# Editing a minibinder against NADH-quinone oxidoreductase subunit C

Target, subunit C from Chloroflexota (possibly a single domain): MLATDDAVVHAERLPEVARYLRDTLGYTYLSNITAVDYIADGVIELVYHFYSLQGGPPLVVKTRVPRDNPSVPSLTPEWPGADLQEREAYDLYGVIFPGHPDLRRVYMWEEFEGFPMRKDFPKQGDKYLASEDEE

Starting binder, 92 residues: DDFFASLDDEDLEEIISVLFKLFKNQLAAKGSAKDIDKEDFKEAFKEAKKKGIDDIDDIVDFFKEKLGLSDEEAEILKSALEFAALIVEYSQ

Co-folded model of the target and the binder:
Amino acid sequence: MLATDDAVVHAERLPEVARYLRDTLGYTYLSNITAVDYIADGVIELVYHFYSLQGGPPLVVKTRVPRDNPSVPSLTPEWPGADLQEREAYDLYGVIFPGHPDLRRVYMWEEFEGFPMRKDFPKQGDKYLASEDEE
Amino acid sequence: DDFFASLDDEDLEEIISVLFKLFKNQLAAKGSAKDIDKEDFKEAFKEAKKKGIDDIDDIVDFFKEKLGLSDEEAEILKSALEFAALIVEYSQ
């Protein structure tokens, strides 16, 4: 397991943890969702920063999903501010967010193949596609 | 109700770190000037476990005396312990 001082939970439990933070501990503001590709460990890690409106440092919650089929329930239905950041993780890392109302690319065009922030993404993205077309 | 019963020994160090961070964050958010050393916190936790103090309310009372917490600071610790227990359940 990747070492961390932050809470790590199973992806399917993330909405329940987020609700507890919001409703019980007063962490009502979800400020950041970041994806990290740990290719050597075969996972993509999602990092969520929750803030209290009373101030203070964020509470960080992480989840780790299989790199081959990364799926994390969407928080967008209850935290509308998650919308663009979940779409960014989908666009750049290929993470699927079940429950997202309109999951689509943000930076890459529609026909773009692959996920450019993944560690094994070719440095010249269309180079390998041209080679594979020869076959 | 038995906090340590939900933890194996290998996970204890990790959950102490999560708990300490949450407790400090919540103290700062509530305007407490309390400064709690991480090693003192860790030692109090080990002592509670050694003494068989395992119910969350009893752990809070122990820490309140050991670390000199106010009633308000003790309530913050209780909330942090409840979250730590949730994280343990949802990290398995």

The site centres on a target helix carrying Arg13, Glu16, Val17, Tyr20, Leu21 and Leu25. Around it lie a loop running from Thr4 to His10, loop residues Tyr27 and Pro57, and Leu59 on a strand. The binder meets it with helix 1, helix 4 and its C-terminal tail.

All structures and effects here come from computational prediction, and none has been measured. Each round edits the best design so far and is judged against it.

## Round 1: N25Y/A29D/F83M

Binder Asn25 rests on target Pro57 and hydrogen-bonds to the Pro58 backbone, while Ala29 grazes target Gln54 and Gly55. Binder Phe83 sits among target Val17, Tyr20, Leu21, Leu25 and Leu59.

The combination is predicted to be strongly deleterious, leaving no reliable pose. Losing the ring from that hydrophobic patch is a plausible cause, but the edits cannot be separated.

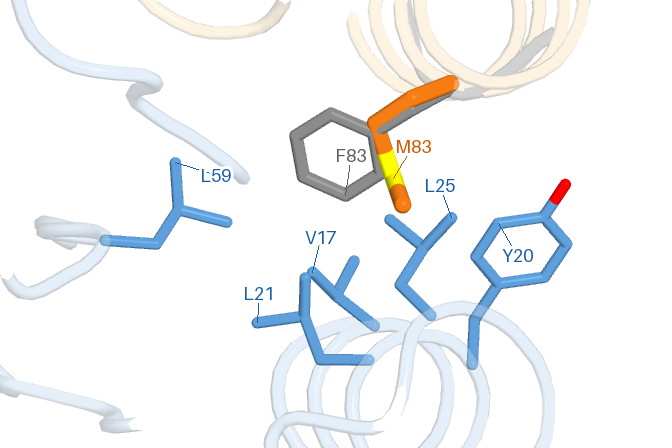
F83M laid onto the earlier pose beside target Val17, Tyr20, Leu21, Leu25 and Leu59, with the old side chain gray, the new one orange and target residues blue. Each close-up shows one of several predicted models, with close polar atoms joined by dashes; the discussion ignores those that don't recur across predictions.

## Round 2: A29L/F83L/I87R

Binder Ala29 and Phe83 change again, along with Ile87, which lies against target Ala7 and Val17.

A strongly deleterious effect is predicted, and the binder cannot be placed with confidence. Leucine may underfill the ring's space, and arginine may put a charge on a nonpolar surface.

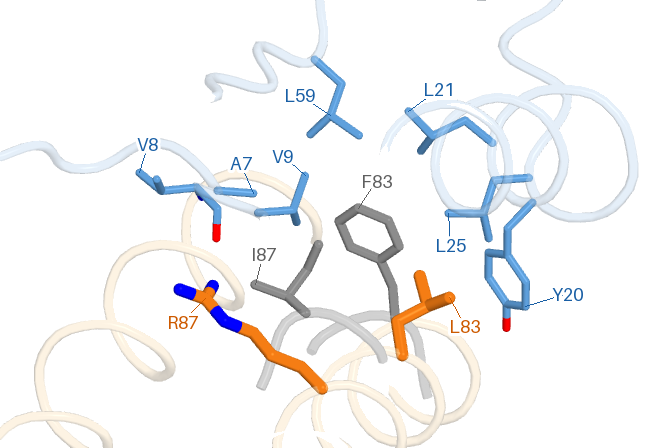
F83L/I87R laid onto the earlier pose, with target Ala7, Val9, Tyr20, Leu21 and Leu59.

## Round 3: F4L/S17A

Binder Phe4 has no lasting target contact, and Ser17 leans on target Asp5.

The pair is predicted to be neutral and is not kept. Leu4 stays off the interface and Ala17 still meets target Asp5, suggesting that the hydroxyl adds little.

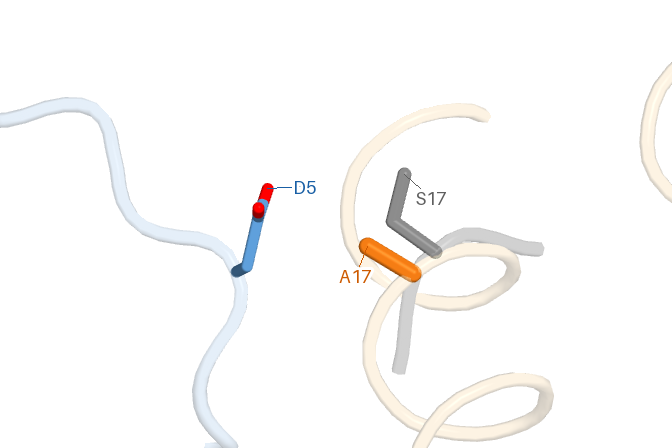
S17A beside target Asp5.

## Round 4: S17A/E82R/Y90P

Binder Ser17 touches target Asp5, and Glu82 brushes target Tyr20. Binder Tyr90 contacts target Val9, Arg13, Glu16 and Val17, with hydrogen bonds to Glu16 and the His10 backbone.

Together the edits are predicted to be beneficial, and all three carry forward. Arg82 now lies against target Tyr20, while Ala17 only skims Asp5 and Pro90 only skims His10 and Arg13. Binder Lys21 and Gln26 gain hydrogen bonds to the target backbone at Asp5 and Leu25, respectively. Arginine suits an aromatic neighbour, and the binder may settle better overall despite losing the tyrosine's contacts, but no single edit can take the credit.

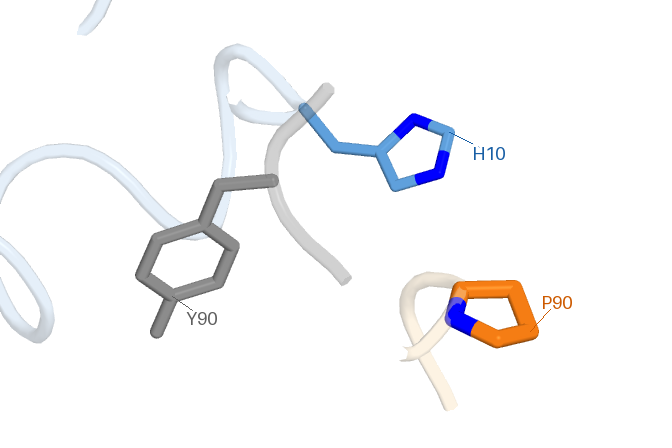
Y90P near target His10, with the old binder laid onto the new pose.

## Round 5: K66Q

Binder Lys66, on helix 3, makes no persistent contact with the target.

Replacing it is predicted to be neutral, so lysine stays. Gln66 makes none either, which probably explains the indifference.

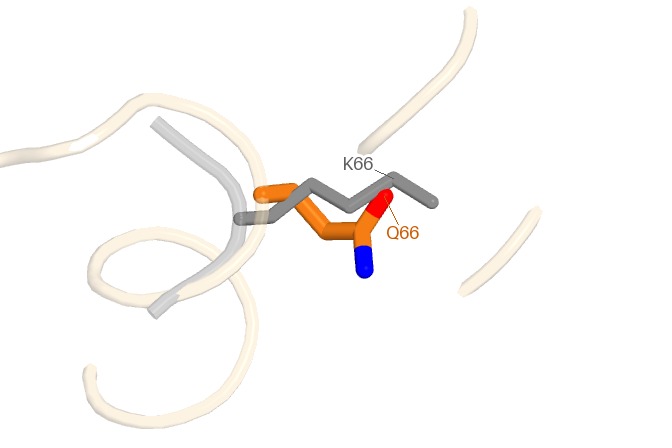
K66Q, with no target residue near enough to draw.

## Round 6: Q26E

Binder Gln26 rests on target Leu25 and hydrogen-bonds to its backbone.

The prediction is deleterious. Glu26 bonds to target Tyr27 instead and loses Leu25. An amide can donate a hydrogen bond to a backbone carbonyl and a carboxylate cannot, which likely matters here.

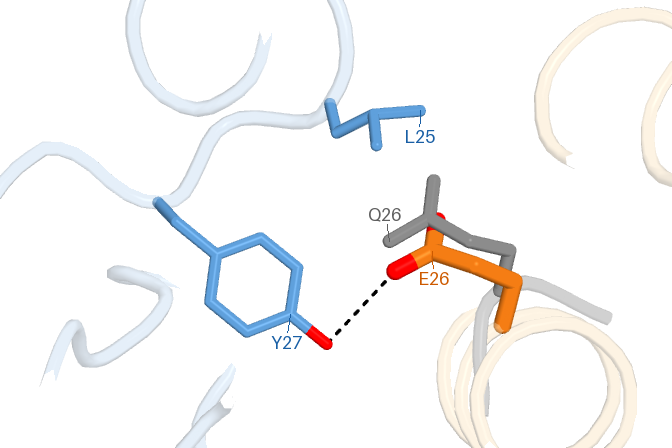
Q26E with target Leu25 and Tyr27.

## Round 7: L86Q

Binder Leu86 nestles against Glu16, Val17 and Tyr20 on the target helix.

This edit alone is predicted to be strongly deleterious, and no dependable pose remains. A polar amide is probably a poor cover for the valine and the tyrosine ring.

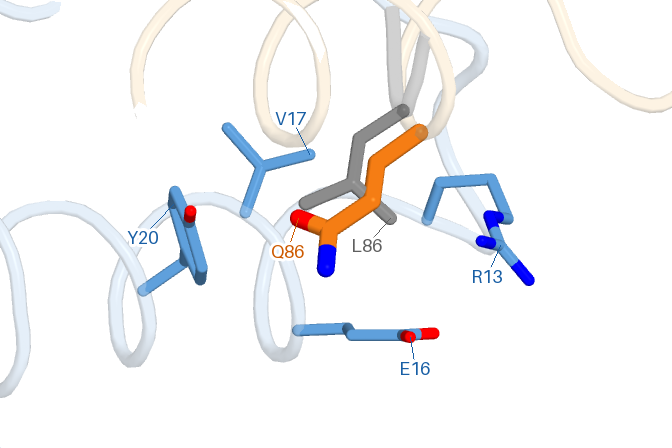
L86Q with target Arg13, Glu16, Val17 and Tyr20.

## Round 8: L86F

The same binder leucine, against target Glu16, Val17 and Tyr20, becomes aromatic.

Phenylalanine is predicted to be deleterious, though less so than glutamine. It keeps all three neighbours and adds target Arg13, so the contacts do not explain the loss. The position may need leucine's shape as well as its hydrophobicity.

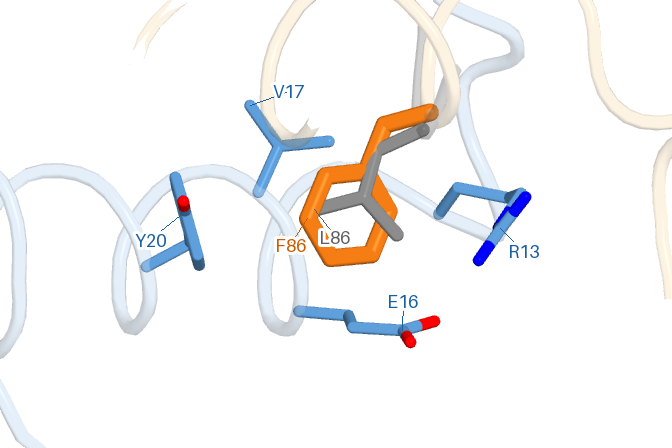
L86F with target Arg13, Glu16, Val17 and Tyr20.

## Round 9: S91V

Binder Ser91, in the tail, touches and hydrogen-bonds to target Glu12.

Valine is predicted to be beneficial and joins the best design so far. It lies against target His10 and Arg13. Covering the histidine ring and the arginine's aliphatic stem may be worth more than a hydrogen bond that competes with water.

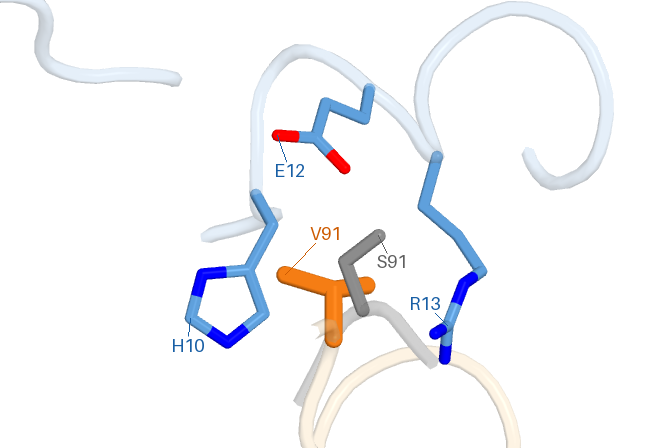
S91V with target His10, Glu12 and Arg13.

## Round 10: E14N/A84I

Binder Glu14 hardly reaches target Ala3 and Thr4, and Ala84 has no steady partner on the target.

A beneficial effect is predicted, and both edits are kept. Asn14 hydrogen-bonds to the target backbone at Thr4 and Asp6, while Ile84 stays off the interface. A neutral amide probably suits this acidic loop better than glutamate, although Ile84 could also help through the binder's own packing.

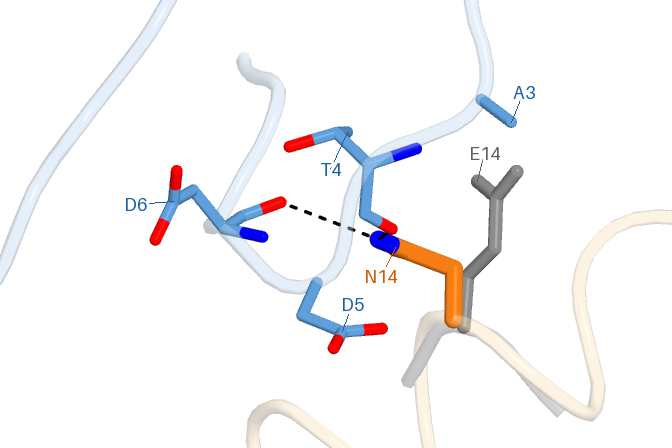
E14N beside target Ala3, Thr4, Asp5 and Asp6.

## Round 11: A17S/K21E/S79R

Binder Ala17 touches target Asp5, and Lys21 bonds to the Asp5 backbone and forms a salt bridge with Asp6. The backbone of binder Ser79 hydrogen-bonds to target Tyr20.

This set is predicted to be deleterious. Arg79 keeps the backbone bond and adds target Thr24, but Ser17 and Glu21 disengage, and binder Val18 loses target Ala7. Charge reversal beside two aspartates is the likeliest cause, though it is not tested alone.

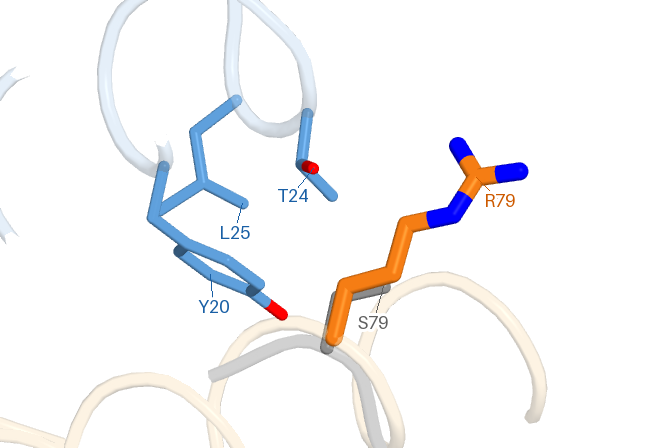
S79R with target Tyr20, Thr24 and Leu25.

## Round 12: N14G/F83L/L86Q

Binder Asn14 holds the target backbone at Thr4 and Asp6. Binder Phe83 fills the hydrophobic patch, now including target Ala7, and Leu86 covers target Glu16, Val17 and Tyr20.

The predicted result is strongly deleterious, without a trustworthy pose. L86Q did as much alone in round 7, so little can be inferred about the other two edits.

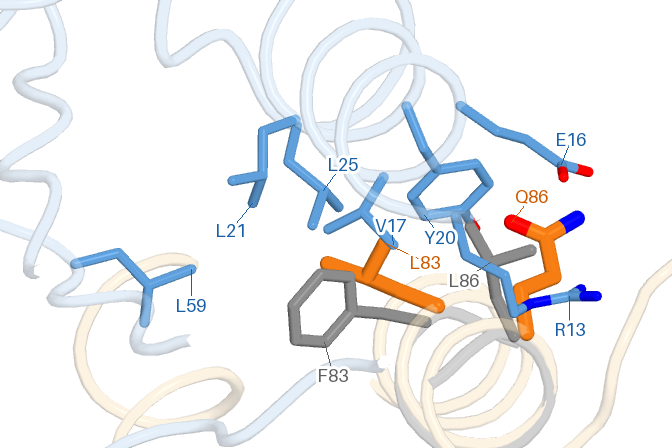
F83L/L86Q laid onto the earlier pose, with target Glu16, Val17, Tyr20, Leu21, Leu25 and Leu59.

## Round 13: K21I/L22E

Binder Lys21 engages target Asp5 and Asp6, and Leu22 now rests on target Leu25 and Tyr27.

The pair is predicted to be strongly deleterious and yields no credible pose. Both edits seem mismatched: isoleucine cannot form a salt bridge, and glutamate brings charge to a hydrophobic contact.

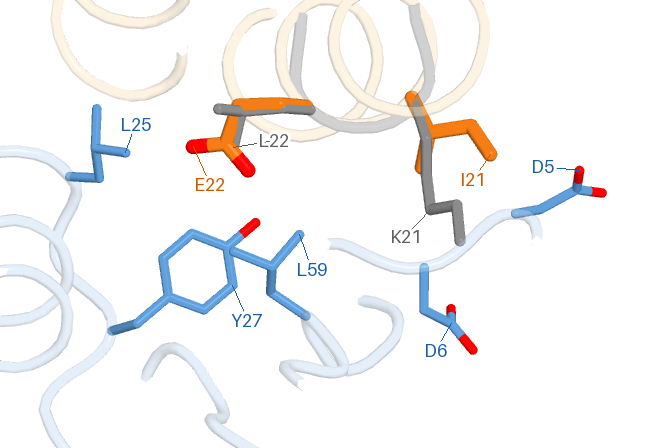
K21I/L22E laid onto the earlier pose, with target Asp5, Asp6, Leu25, Tyr27 and Leu59.

## Round 14: K42R/D55S

Neither binder Lys42, on helix 2, nor Asp55, in a loop, has a regular target contact.

The edits are predicted to be neutral and are left behind. Both replacements also stay clear of the target, presumably why little changes.

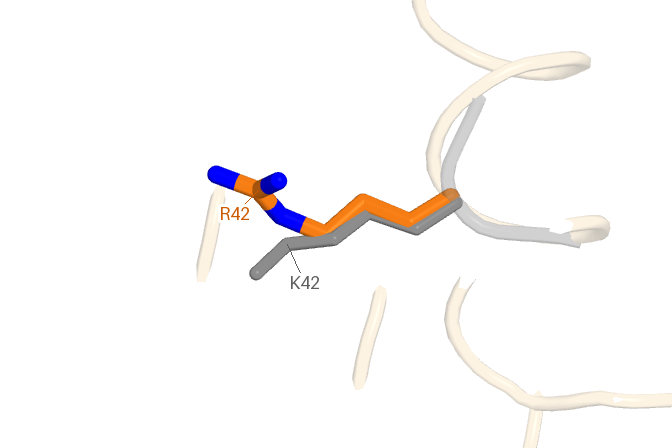
K42R, with no target residue close enough to show.

## Round 15: L22F/Q26M

Binder Leu22 lies on target Leu25 and Tyr27, and Gln26 bonds to the target's Leu25 backbone.

The predicted effect is deleterious. Phe22 meets target Ala7 and Leu59, and Met26 meets Leu25 and Leu59 without the hydrogen bond. Binder Asn25 and Ala28 gain contacts at target Pro58 and Pro57, but binder Ser79 and Arg82 lose target Tyr20, and Phe83 loses Leu59. The added bulk on helix 1 may displace helix 4.

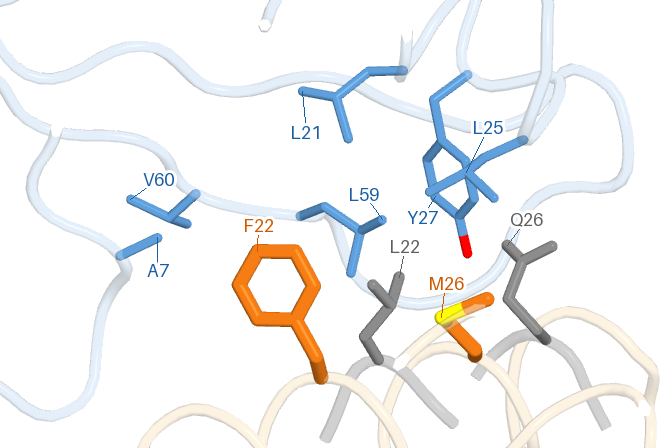
L22F/Q26M with target Ala7, Leu21, Leu25, Tyr27 and Leu59.

## Round 16: Q26D/L86F/E89V

Binder Gln26 holds target Leu25, Leu86 covers target Glu16, Val17 and Tyr20, and Glu89 lies against target Arg13.

The three together are predicted to be strongly deleterious. Asp26 barely reaches target Tyr27, and Val89 only grazes His10 and Arg13. Phe86 keeps leucine's neighbours and gains a backbone hydrogen bond to target Arg13, but binder Ser79 and Arg82 lose target Tyr20, and Phe83 loses Ala7. The penalties seen for an acid at 26 and a ring at 86 may be adding up.

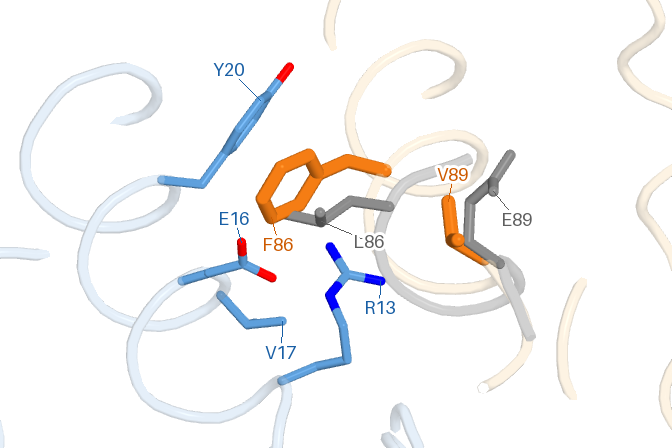
L86F/E89V with target Arg13, Glu16, Val17 and Tyr20.

## The final design

The best design overall comes from round 10 and carries E14N/S17A/E82R/A84I/Y90P/S91V. It is predicted to be far better than the start, with a confidently modelled interface.

Final binder: DDFFASLDDEDLENIIAVLFKLFKNQLAAKGSAKDIDKEDFKEAFKEAKKKGIDDIDDIVDFFKEKLGLSDEEAEILKSALRFIALIVEPVQ

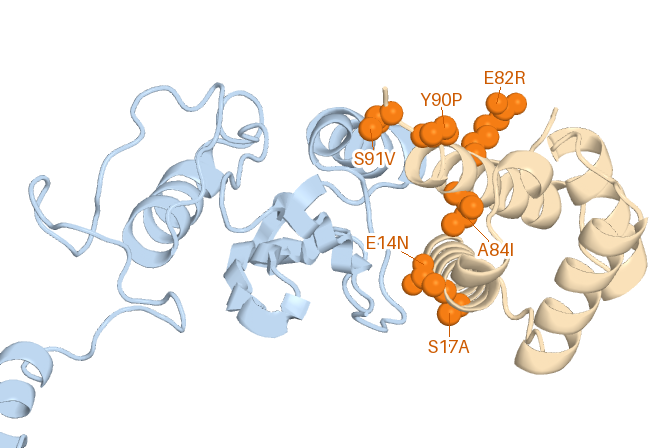
The final complex, with the target pale blue, the binder pale orange and side chains that differ from the start as orange spheres.

## What this target wants

The predictions favor a hydrophobic centre on binder helix 4, with Phe83, Leu86 and Ile87 covering the surface around target Val17 and Tyr20. The evidence is firmest for leucine at 86, where both a polar and an aromatic replacement do worse. Binder positions 83 and 87 change only alongside other edits. At the rim, the predictions favor valine at binder position 91 against target His10 and Arg13 and, less certainly, arginine at 82 against target Tyr20.

On binder helix 1, they favor hydrogen-bond donors around a modest hydrophobic contact: Asn14 and Lys21 for the target's acidic Thr4 to Asp6 loop, Gln26 for its Leu25 backbone, and Leu22 against its Leu25 and Tyr27. Of these, only position 26 is tested alone.

The predictions argue against acids at binder positions 21, 22 and 26, extra bulk at 22 and 26 together, and polar or charged side chains in the hydrophobic centre.